# Binder against a DUF309 domain-containing protein: interface notes

Target, a DUF309 domain-containing protein from Rhodobacterales (possibly one domain of it): MAWTGPLTLPPEPYFPGQNTRPSETYFAPFKAGVSGGVGELEECAAFSAGLSAFGERYYWEAHEFWEPVWMALPQNSVEKLFLRGLIQLANAGLKARMGKDGAALRILKLADAALAEALVRAGDAPILGMSRGAVQGLRRQAIEDSASIVHYDA

Starting binder, a 67-residue minibinder: MSAEELLRKYGISREEIRDLVRFYMWDDDEADREELISFLMRRYGMSGEDARELARQEVEEYRRRRQ

The two are predicted to dock like this:
């Protein structure tokens, strides 16, 4: 079943081991609509929900929304590599918000490698509808959540 | 002891351990594994031996699912 209603995020972001895991009801409607080829996946509610969650610093939730999209993307595609990079940005942001700056930096470096390779393969073309500028915005946000790595972007 | 037996022994749900493994082991770094083990010991009162064994089995399962 494809979701057509608005996104409602849990009352607070999930921090594993620290607070309560959100109900699957927040995710299931979005995950149910994940199908099709790259074009359909780019337009699916789960992908856009992940972007919205990321922007709200709901990093675990962004990963949750994106994972079924990532699983459905064609093996070895530029898009699958790219979304792995976005998921890694979310994971770095989560670690940073939980005070785990060393892990955040290591994961950020993995994200950068994946995104850089995907962007090289795509040239100036958007990937999953995202421009290079939009990607830089997400990356900048993840970095800003950690005081110890804020200058890494320079 | 099997991962299922360890989870039952310490009252840890399958969902909890999957979340923790995903959280700690995303970059598969040795330091992150030690953090997971330390967390299991402190949060659930696991012995070091039991925490290491649970982490070993669950991380292996996580890797298998991800390829």
């Amino acid at each position: 079943m494809a979701w057509t209603g608005p996104l409602t995020l849990p009352p607070e972001p999930y921090f594993p081991g620290q607070n309560t895991r959100p109900s699957e009801t927040y995710f299931a409607p979005f995950k149910a609509g994940v199908s099709g080829g790259v074009g359909e996946l780019e337009e699916c509610a789960a992908f856009s929900a992940g972007l919205s969650a990321f922007g709200e610093r709901y990093y675990w939730e962004a990963h949750e929304f994106w994972e079924p999209v990532w699983m459905a993307l064609p093996q070895n595609s530029v898009e699958k590599l790219f979304l792995r990079g976005l998921i890694q940005l979310a994971n770095a942001g989560l670690k940073a918000r939980m005070g785990k700056d060393g892990a955040a930096l290591r994961i950020l470096k993995l994200a950068d490698a994946a995104l850089a390779e995907a962007l090289v393969r795509a040239g100036d073309a958007p990937i999953l509808g995202m421009s290079r500028g939009a990607v830089q915005g997400l990356r900048r946000q993840a970095i800003e959540d950690s005081a110890s790595i804020v200058h890494y972007d320079a | 002891m099997s991962a299922e037996e360890l989870l039952r022994k310490y009252g840890i749900s399958r969902e909890e351990i999957r979340d923790l493994v995903r959280f700690y082991m995303w970059d598969d770094d040795e330091a992150d594994r030690e953090e997971l083990i330390s967390f299991l010991m402190r949060r659930y009162g696991m012995s070091g031996e039991d925490a290491r064994e649970l982490a070993r089995q669950e991380v292996e399962e996580y890797r298998r699912r991800r390829q």

## The site and the starting contacts

Structures and binding outcomes alike are computed here; no measurement has confirmed the direction of any change.

The site on the target mixes three kinds of surface. Trp60, His63, Ile87, Leu94 and Ile107 offer aromatic and greasy area. Glu64 and Glu67 form an acidic pair. Arg21, Lys95, Lys100 and Arg106 carry positive charge, and a loop around Pro16 and Gly17 lies at one edge.

The starting binder meets this with helix 2, the loop after it, and helix 3. On helix 2, Asp19 pairs with target Arg21, Arg22 pairs with Glu64 and Glu67, and Phe23 lies against Pro16, Leu94 and Lys95. In the loop, Trp26 covers His63, Ile87 and Asn91, while Asp27 and Asp29 pair with Arg106. On helix 3, Asp32 also pairs with Arg106, Glu35 pairs with Lys100, and Phe39 rests on Gly17.

Each mutant below is built on the incumbent, meaning the best design so far, and is compared with it.

## Helix 3 against the basic cluster

D32E: binding is predicted to improve over the incumbent, so this mutant takes its place. Position 32 is on helix 3. The old Asp32 forms a salt bridge with target Arg106 only. Glu32 bridges Lys95, Lys100 and Arg106, and also touches Ala103. The likely reason is length: glutamate keeps the negative charge but reaches further into a cluster of positive side chains. The binder also shifts slightly on the target, and Trp26 gains contact with Trp60 and Leu94.

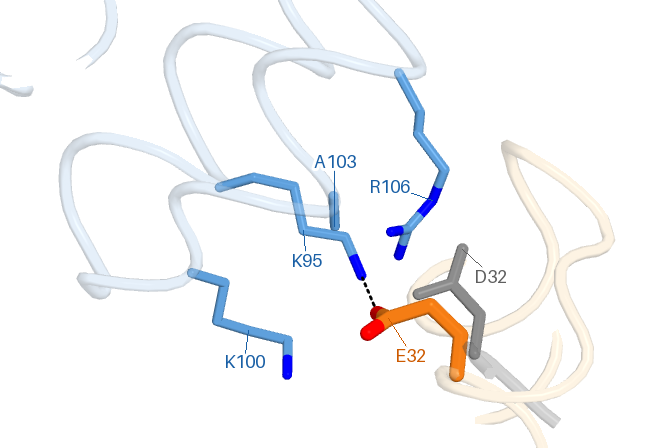
Close-up of D32E, with the old side chain in gray, the new one in orange and target residues Lys95, Lys100, Ala103 and Arg106 in blue. Throughout, dashed lines are the polar contacts of just the one model drawn; the text counts only contacts that most of the models share.

## The patches under positions 23 and 39

What E15R, F23L and F39L produce together, where the target is concerned, is predicted to be nearly unaltered binding, and the incumbent stays. On helix 2, Glu15 has only a faint contact with target Arg21. Arg15 bridges Glu24 and its side chain hydrogen-bonds to the backbone of Arg21 and Pro22, but it also sits near the like charge of Arg21. Leu23 keeps most of the Phe23 contacts, losing Lys100. Leu39, on helix 3, loses the hold on Gly17. Gains and losses may simply offset one another.

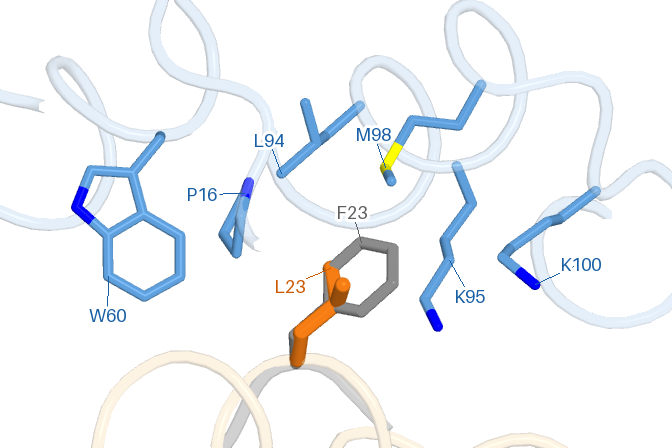
Close-up of F23L, with target residues Pro16, Trp60, Leu94, Lys95, Met98 and Lys100.

With F23V, Y24F and E35L, binding is predicted to weaken greatly, and the incumbent stays. In the incumbent, Phe23 lies on Pro16, Leu94, Lys95, Met98 and Lys100, Tyr24 grazes the two lysines, and Glu35 on helix 3 pairs with Lys100. The model finds no placement for this mutant that can be trusted, so its new contacts cannot be read. Losing the charge at position 35 and bulk at position 23 are both plausible causes, but nothing here separates them.

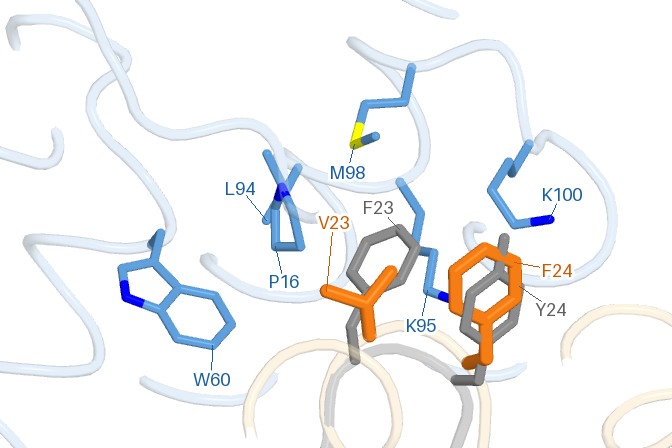
Close-up of F23V and Y24F, the variant laid onto the earlier design's pose, with target residues Pro16, Trp60, Leu94, Lys95, Met98 and Lys100.

The F39Q change seems to hurt, by prediction, and the incumbent stays. Phe39 sits on helix 3 against target Gly17. Gln39 has only a marginal contact there, and although the binder's Arg43 moves in to touch Gly17 and hydrogen-bond to its backbone, that does not make up the difference. A polar side chain is probably a poorer cover for this spot than an aromatic one.

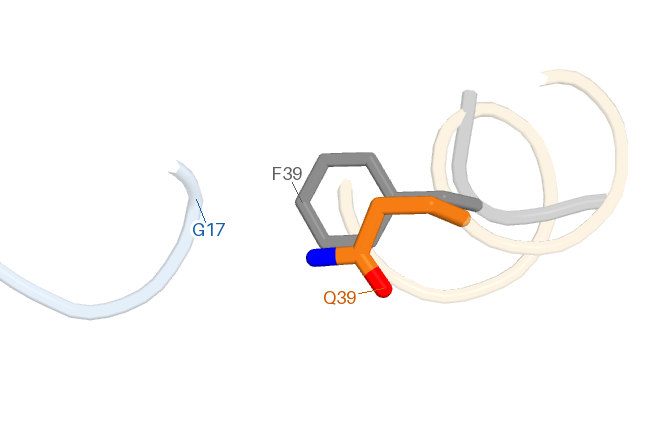
Close-up of F39Q, with target residue Gly17.

## Helix 2 and the loop beside the acidic pair

E15V, R22I and Y24R: binding is predicted to deteriorate versus the incumbent, which stays. All three positions are on helix 2. Arg22 is the main loss, at least by contacts: it bridges Glu64 and Glu67 and hydrogen-bonds to His63, whereas Ile22 holds nothing steadily. Val15 and Arg24 also lack steady contacts, and the binder shifts, costing Asp29 its bridge to Arg106. The trio seems to give up contacts without replacing them, though the share of each change is unknown.

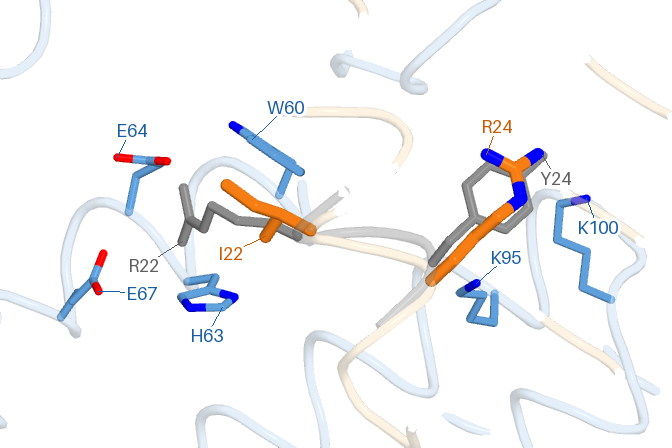
Close-up of R22I and Y24R, with target residues Trp60, His63, Glu64, Glu67, Lys95 and Lys100.

What D19G, R22M and W26F produce together, where the target is concerned, is predicted to be tighter binding, and this mutant becomes the incumbent. Asp19 gives up its salt bridge with Arg21, leaving Gly19 just brushing Trp60. Arg22 gives up its bridges to Glu64 and Glu67, but Met22 still lies against both, and against Trp60 and His63. In the loop, Trp26 is replaced by Phe26, which covers His63, Trp70, Arg84, Ile87 and Gln88, with its backbone hydrogen-bonding to Arg84. The binder shifts, and Glu15 now bridges Arg21. Better packing may outweigh the lost charge pairs, but the three changes cannot be credited separately.

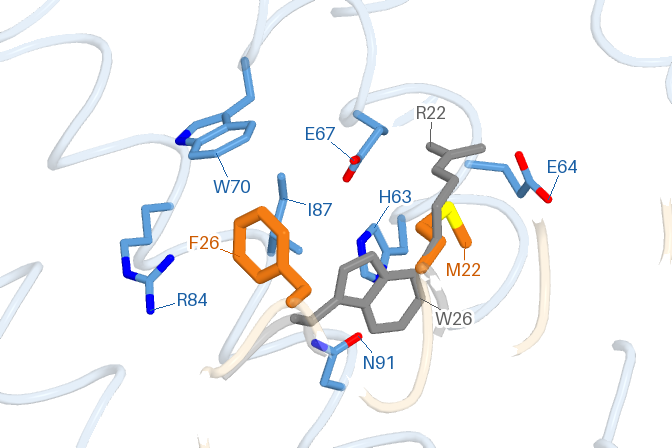
Close-up of W26F and R22M, the old binder laid onto the new pose, with target residues His63, Glu64, Glu67, Trp70, Arg84, Ile87 and Asn91.

## Positions 32 and 18

With E32D, binding is predicted to weaken greatly, and the incumbent stays. Glu32 on helix 3 bridges target Lys95 and Arg106; Asp32 keeps only Lys95, and the whole binder settles differently. The charge is the same, so the shorter side chain is the likely problem. This agrees with the earlier D32E result, now seen in reverse on a different incumbent.

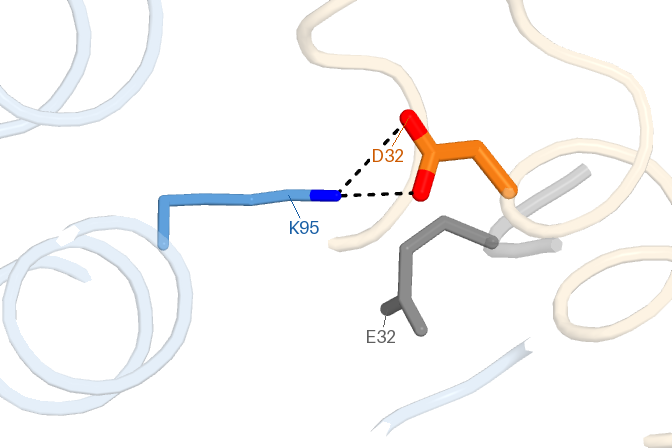
Close-up of E32D, the old binder laid onto the new pose, with target residue Lys95.

The R18F change seems to hurt badly, by prediction, and the incumbent stays. Arg18, on helix 2, bridges target Glu24 and Glu64, despite having the like charge of Lys31 nearby. Phe18 makes no steady contact, and the binder takes up a different position. An uncharged ring cannot replace the attraction to two glutamates, which probably accounts for part of the loss.

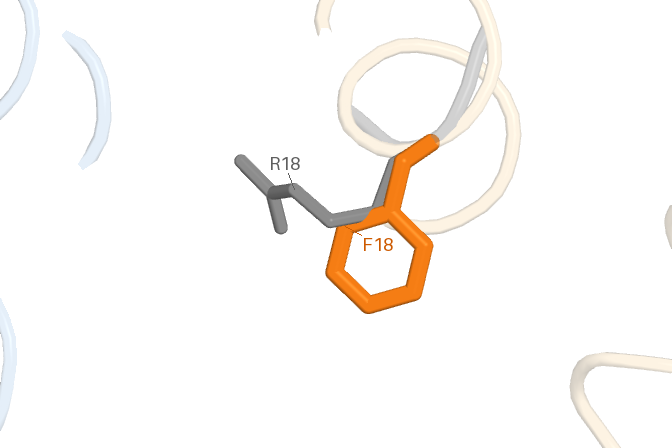
Close-up of R18F, the old binder laid onto the new pose, with no target residue close enough to be drawn.

## Helix 2, the loop and helix 3 together

M22R, F26W and E32S: binding is predicted to deteriorate sharply versus the incumbent, which stays. The old side chains do three jobs: Met22 lies along Trp60, His63, Glu64 and Glu67, Phe26 fills the area around Trp70 and Ile87, and Glu32 bridges Lys95 and Arg106. The mutant has no dependable modelled placement, so the new contacts are unknown. Serine's lack of charge at position 32 is one possible cause, but the blame cannot be divided.

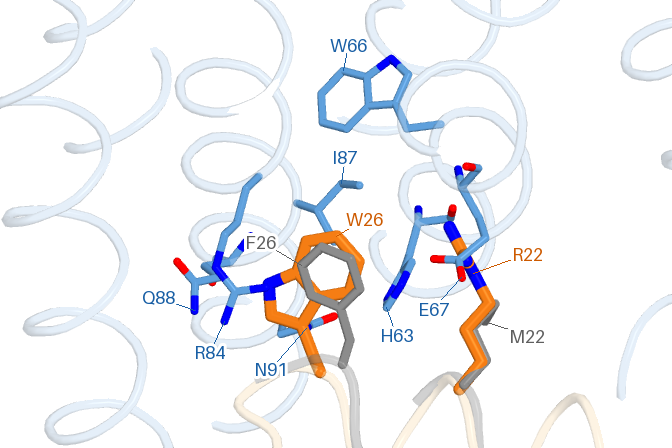
Close-up of F26W and M22R, the variant laid onto the earlier design's pose, with target residues His63, Trp66, Glu67, Arg84, Ile87, Gln88 and Asn91.

What F23A, D29G and E35R produce together, where the target is concerned, is predicted to be much weaker binding, and the incumbent stays. Phe23 covers Pro16, Trp60, Leu94 and Lys95; Asp29, in the loop, bridges Arg106; Glu35 bridges Lys100. Again the model cannot place the mutant reliably. The set removes a large hydrophobic side chain and one acid, and sets a positive charge where Glu35 faced a lysine. Any of these could matter.

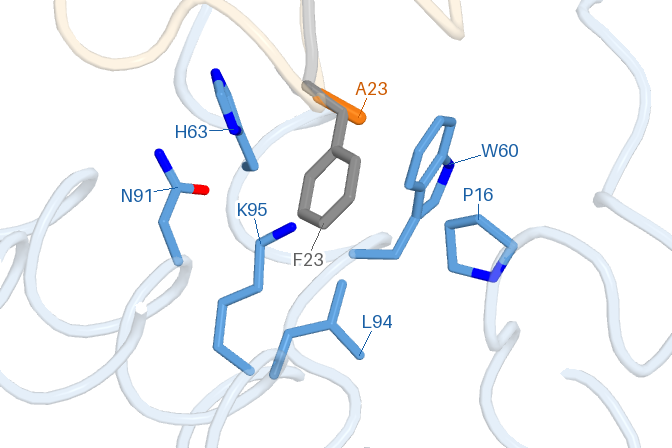
Close-up of F23A, the variant laid onto the earlier design's pose, with target residues Pro16, Trp60, His63, Asn91, Leu94 and Lys95.

## Around target Arg21

With G19A, binding is predicted to weaken greatly, and the incumbent stays. Gly19, on helix 2, only brushes Trp60. Ala19 touches both Arg21 and Trp60, so it has more contact than before, yet Phe39 loses its hold on Pro16. The contacts do not really explain so large a drop. One guess is that even a methyl group is too bulky at this close point.

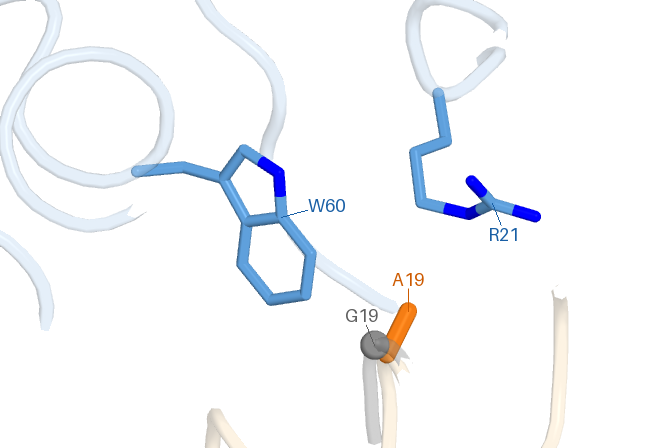
Close-up of G19A, with target residues Arg21 and Trp60.

The E15Y, E35H and Y62S changes together seem to hurt badly, by prediction, and the incumbent stays. Glu15 bridges Arg21 but also sits near the like charge of Glu24. Glu35 bridges Lys100, and Tyr62, on helix 4, hydrogen-bonds to Glu67. No believable pose emerges for the mutant, so what Tyr15, His35 and Ser62 do is unreadable. The result says nothing certain about any one of them.

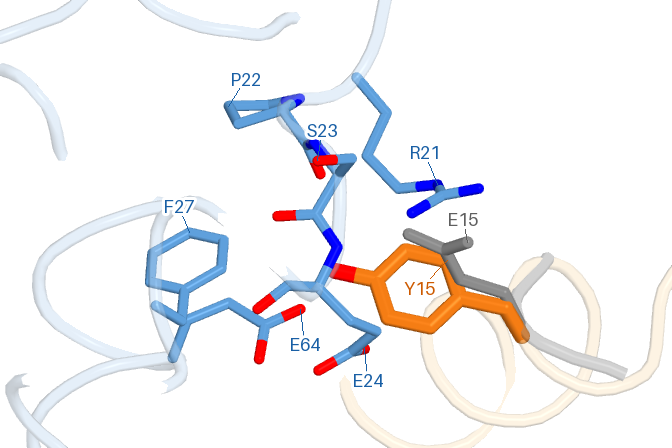
Close-up of E15Y, the variant laid onto the earlier design's pose, with target residues Arg21, Pro22, Ser23, Glu24, Phe27 and Glu64.

## Charges at positions 18, 28 and 35

R18F, D28E and E35S: binding is predicted to deteriorate sharply versus the incumbent, which stays. Phe18 swaps the bridges to Glu24 and Glu64 for contact with Arg84. In the loop, Asp28 bridges Arg84, but Glu28 finds no steady partner. Ser35 loses the bridge to Lys100 and only grazes Arg21. The binder also sits differently. R18F does similar harm alone, so the other two changes need not be at fault.

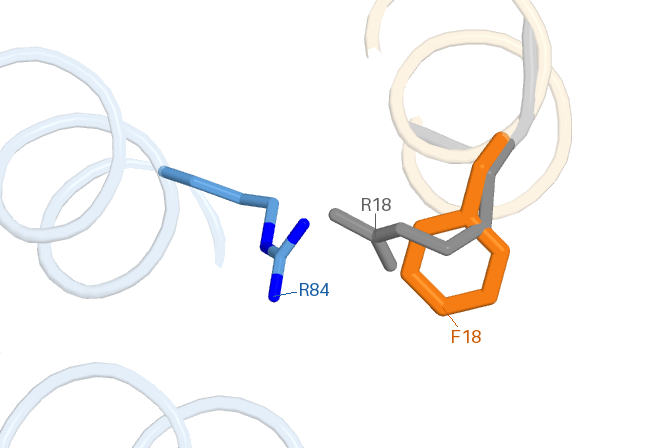
Close-up of R18F, the old binder laid onto the new pose, with target residue Arg84.

What R18T produces, where the target is concerned, is predicted to be much weaker binding, and the incumbent stays. Threonine is small and polar, quite unlike phenylalanine, but it too lacks the positive charge that lets Arg18 bridge Glu24 and Glu64. It makes no steady contact, and the binder again lands in a different pose. The shared loss of charge is the simplest inference for both substitutions.

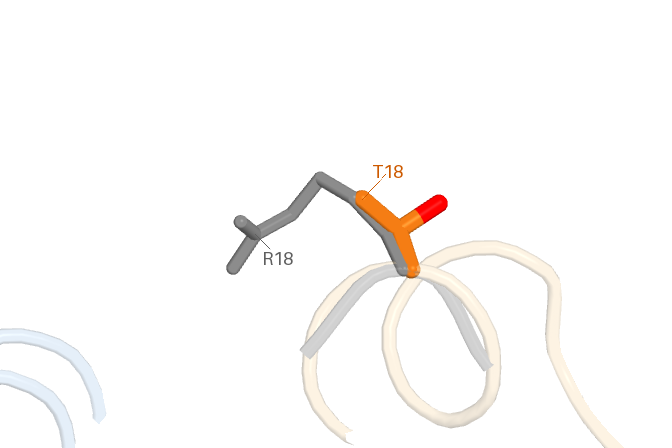
Close-up of R18T, the old binder laid onto the new pose, with no target residue close enough to be drawn.

## Positions 23, 32 and 26

With F23V, binding is predicted to weaken greatly, and the incumbent stays. Phe23 spans Pro16, Trp60, Leu94 and Lys95, while Val23 reaches only Trp60. Nearby, Glu15 loses its bridge to Arg21 and Arg18 its bridge to Glu24. Valine is hydrophobic too, so the trouble is probably its small size. This is the first view of the change by itself.

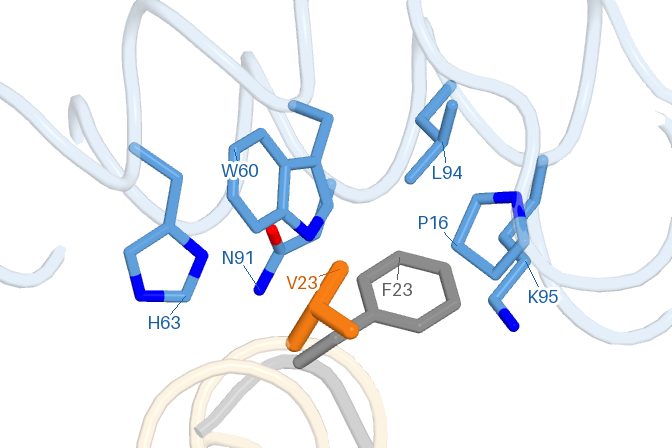
Close-up of F23V, with target residues Pro16, Trp60, His63, Asn91, Leu94 and Lys95.

The E32S change seems to hurt badly, by prediction, and the incumbent stays. Ser32 barely meets Lys95 and has no bridge to Arg106, and the binder adopts a different pose. Serine is short and uncharged, so it probably offers these basic residues very little.

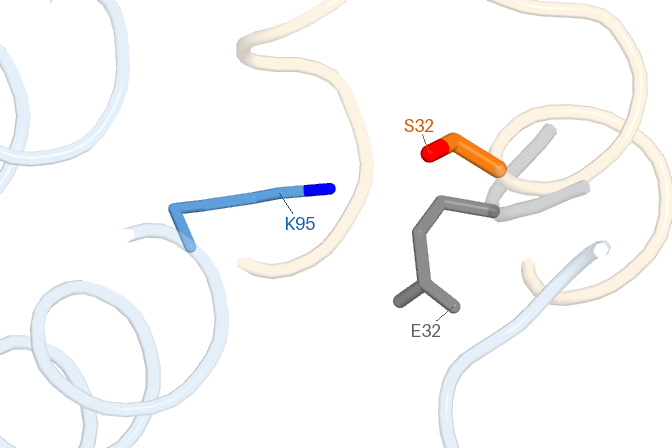
Close-up of E32S, the old binder laid onto the new pose, with target residue Lys95.

F26I: binding is predicted to deteriorate sharply versus the incumbent, which stays. Phe26 touches His63, Trp70, Arg84, Ile87 and Gln88, whereas Ile26 keeps only Gln88 and adds Ile107. The binder shifts, and although Asp27 gains a bridge to Arg106, Glu15 and Arg18 lose theirs to Arg21 and Glu24. A smaller side chain without a ring is probably a poor filler for this partly aromatic pocket.

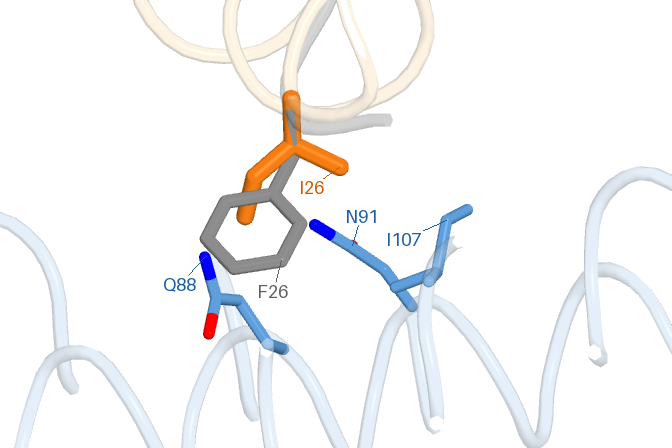
Close-up of F26I, the old binder laid onto the new pose, with target residues Gln88, Asn91 and Ile107.

## Position 15 at the target's loop

What E15Y produces, where the target is concerned, is predicted to be tighter binding, and this mutant becomes the incumbent. Glu15 bridges Arg21 but lies close to the like charge of Glu24. Tyr15 still touches Arg21, Ser23 and Glu24, and its side chain hydrogen-bonds to Arg21 and to the backbone of Pro22. Tyrosine probably suits this mixed loop because it combines an aromatic surface with a polar group and carries no charge to clash with Glu24. Elsewhere, Asp27 gains a bridge to Arg84, while Arg18 no longer shows its bridges to Glu24 and Glu64.

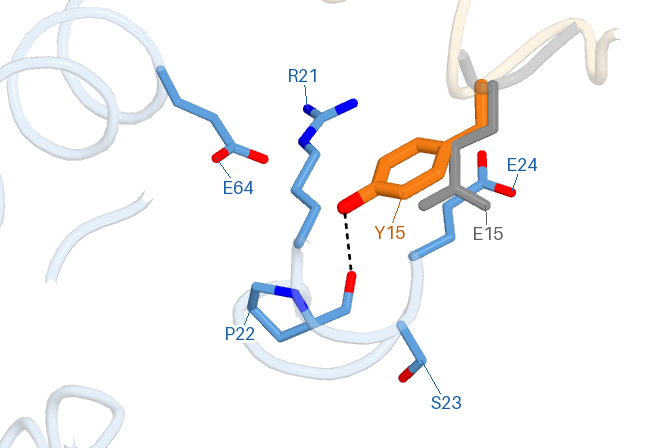
Close-up of E15Y, with target residues Arg21, Pro22, Ser23, Glu24 and Glu64.

## The final design

The best design overall is this last mutant, which carries E15Y, D19G, R22M, W26F and D32E. Its binding is predicted to be far better than that of the starting binder.

Final binder: MSAEELLRKYGISRYEIRGLVMFYMFDDDEAEREELISFLMRRYGMSGEDARELARQEVEEYRRRRQ

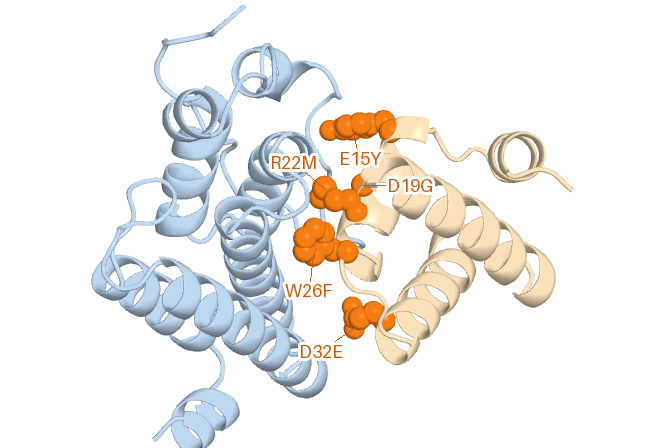
The whole final complex, target in pale blue and binder in pale orange, with the side chains that differ from the start as orange spheres.

## What this target wants from a binder

The predictions favor a hydrophobic core on helix 2 and its following loop, with acids on helix 3 around it. Position 23 needs a large hydrophobic side chain against Pro16, Trp60 and Leu94: phenylalanine serves well, valine alone is much too small, and leucine is tolerated in one combination. Position 26 favors phenylalanine over isoleucine near His63, Trp70 and Ile87; its comparison with tryptophan is never isolated. Methionine at position 22 belongs to a successful set, so its own worth is likewise unproven.

Position 32 has the clearest charge lesson. Glutamate is predicted to beat aspartate in both directions, and serine fails, so this place facing Lys95 and Arg106 wants an acid with reach. Position 35 keeps its glutamate opposite Lys100; leucine, arginine, histidine and serine all appear only in failing combinations, which is suggestive but not conclusive. Position 18 favors arginine over phenylalanine or threonine, even though its bridges are absent from the final model.

At position 15, tyrosine is predicted to suit the loop from Arg21 to Glu24 better than glutamate does. Position 19 favors glycine over alanine, for reasons the contacts leave unclear. Position 39 favors phenylalanine over glutamine beside Pro16 and Gly17.

What to avoid, on these predictions, is trimming the large hydrophobic side chains, shortening or neutralizing the acid at position 32, and removing the positive charge at position 18.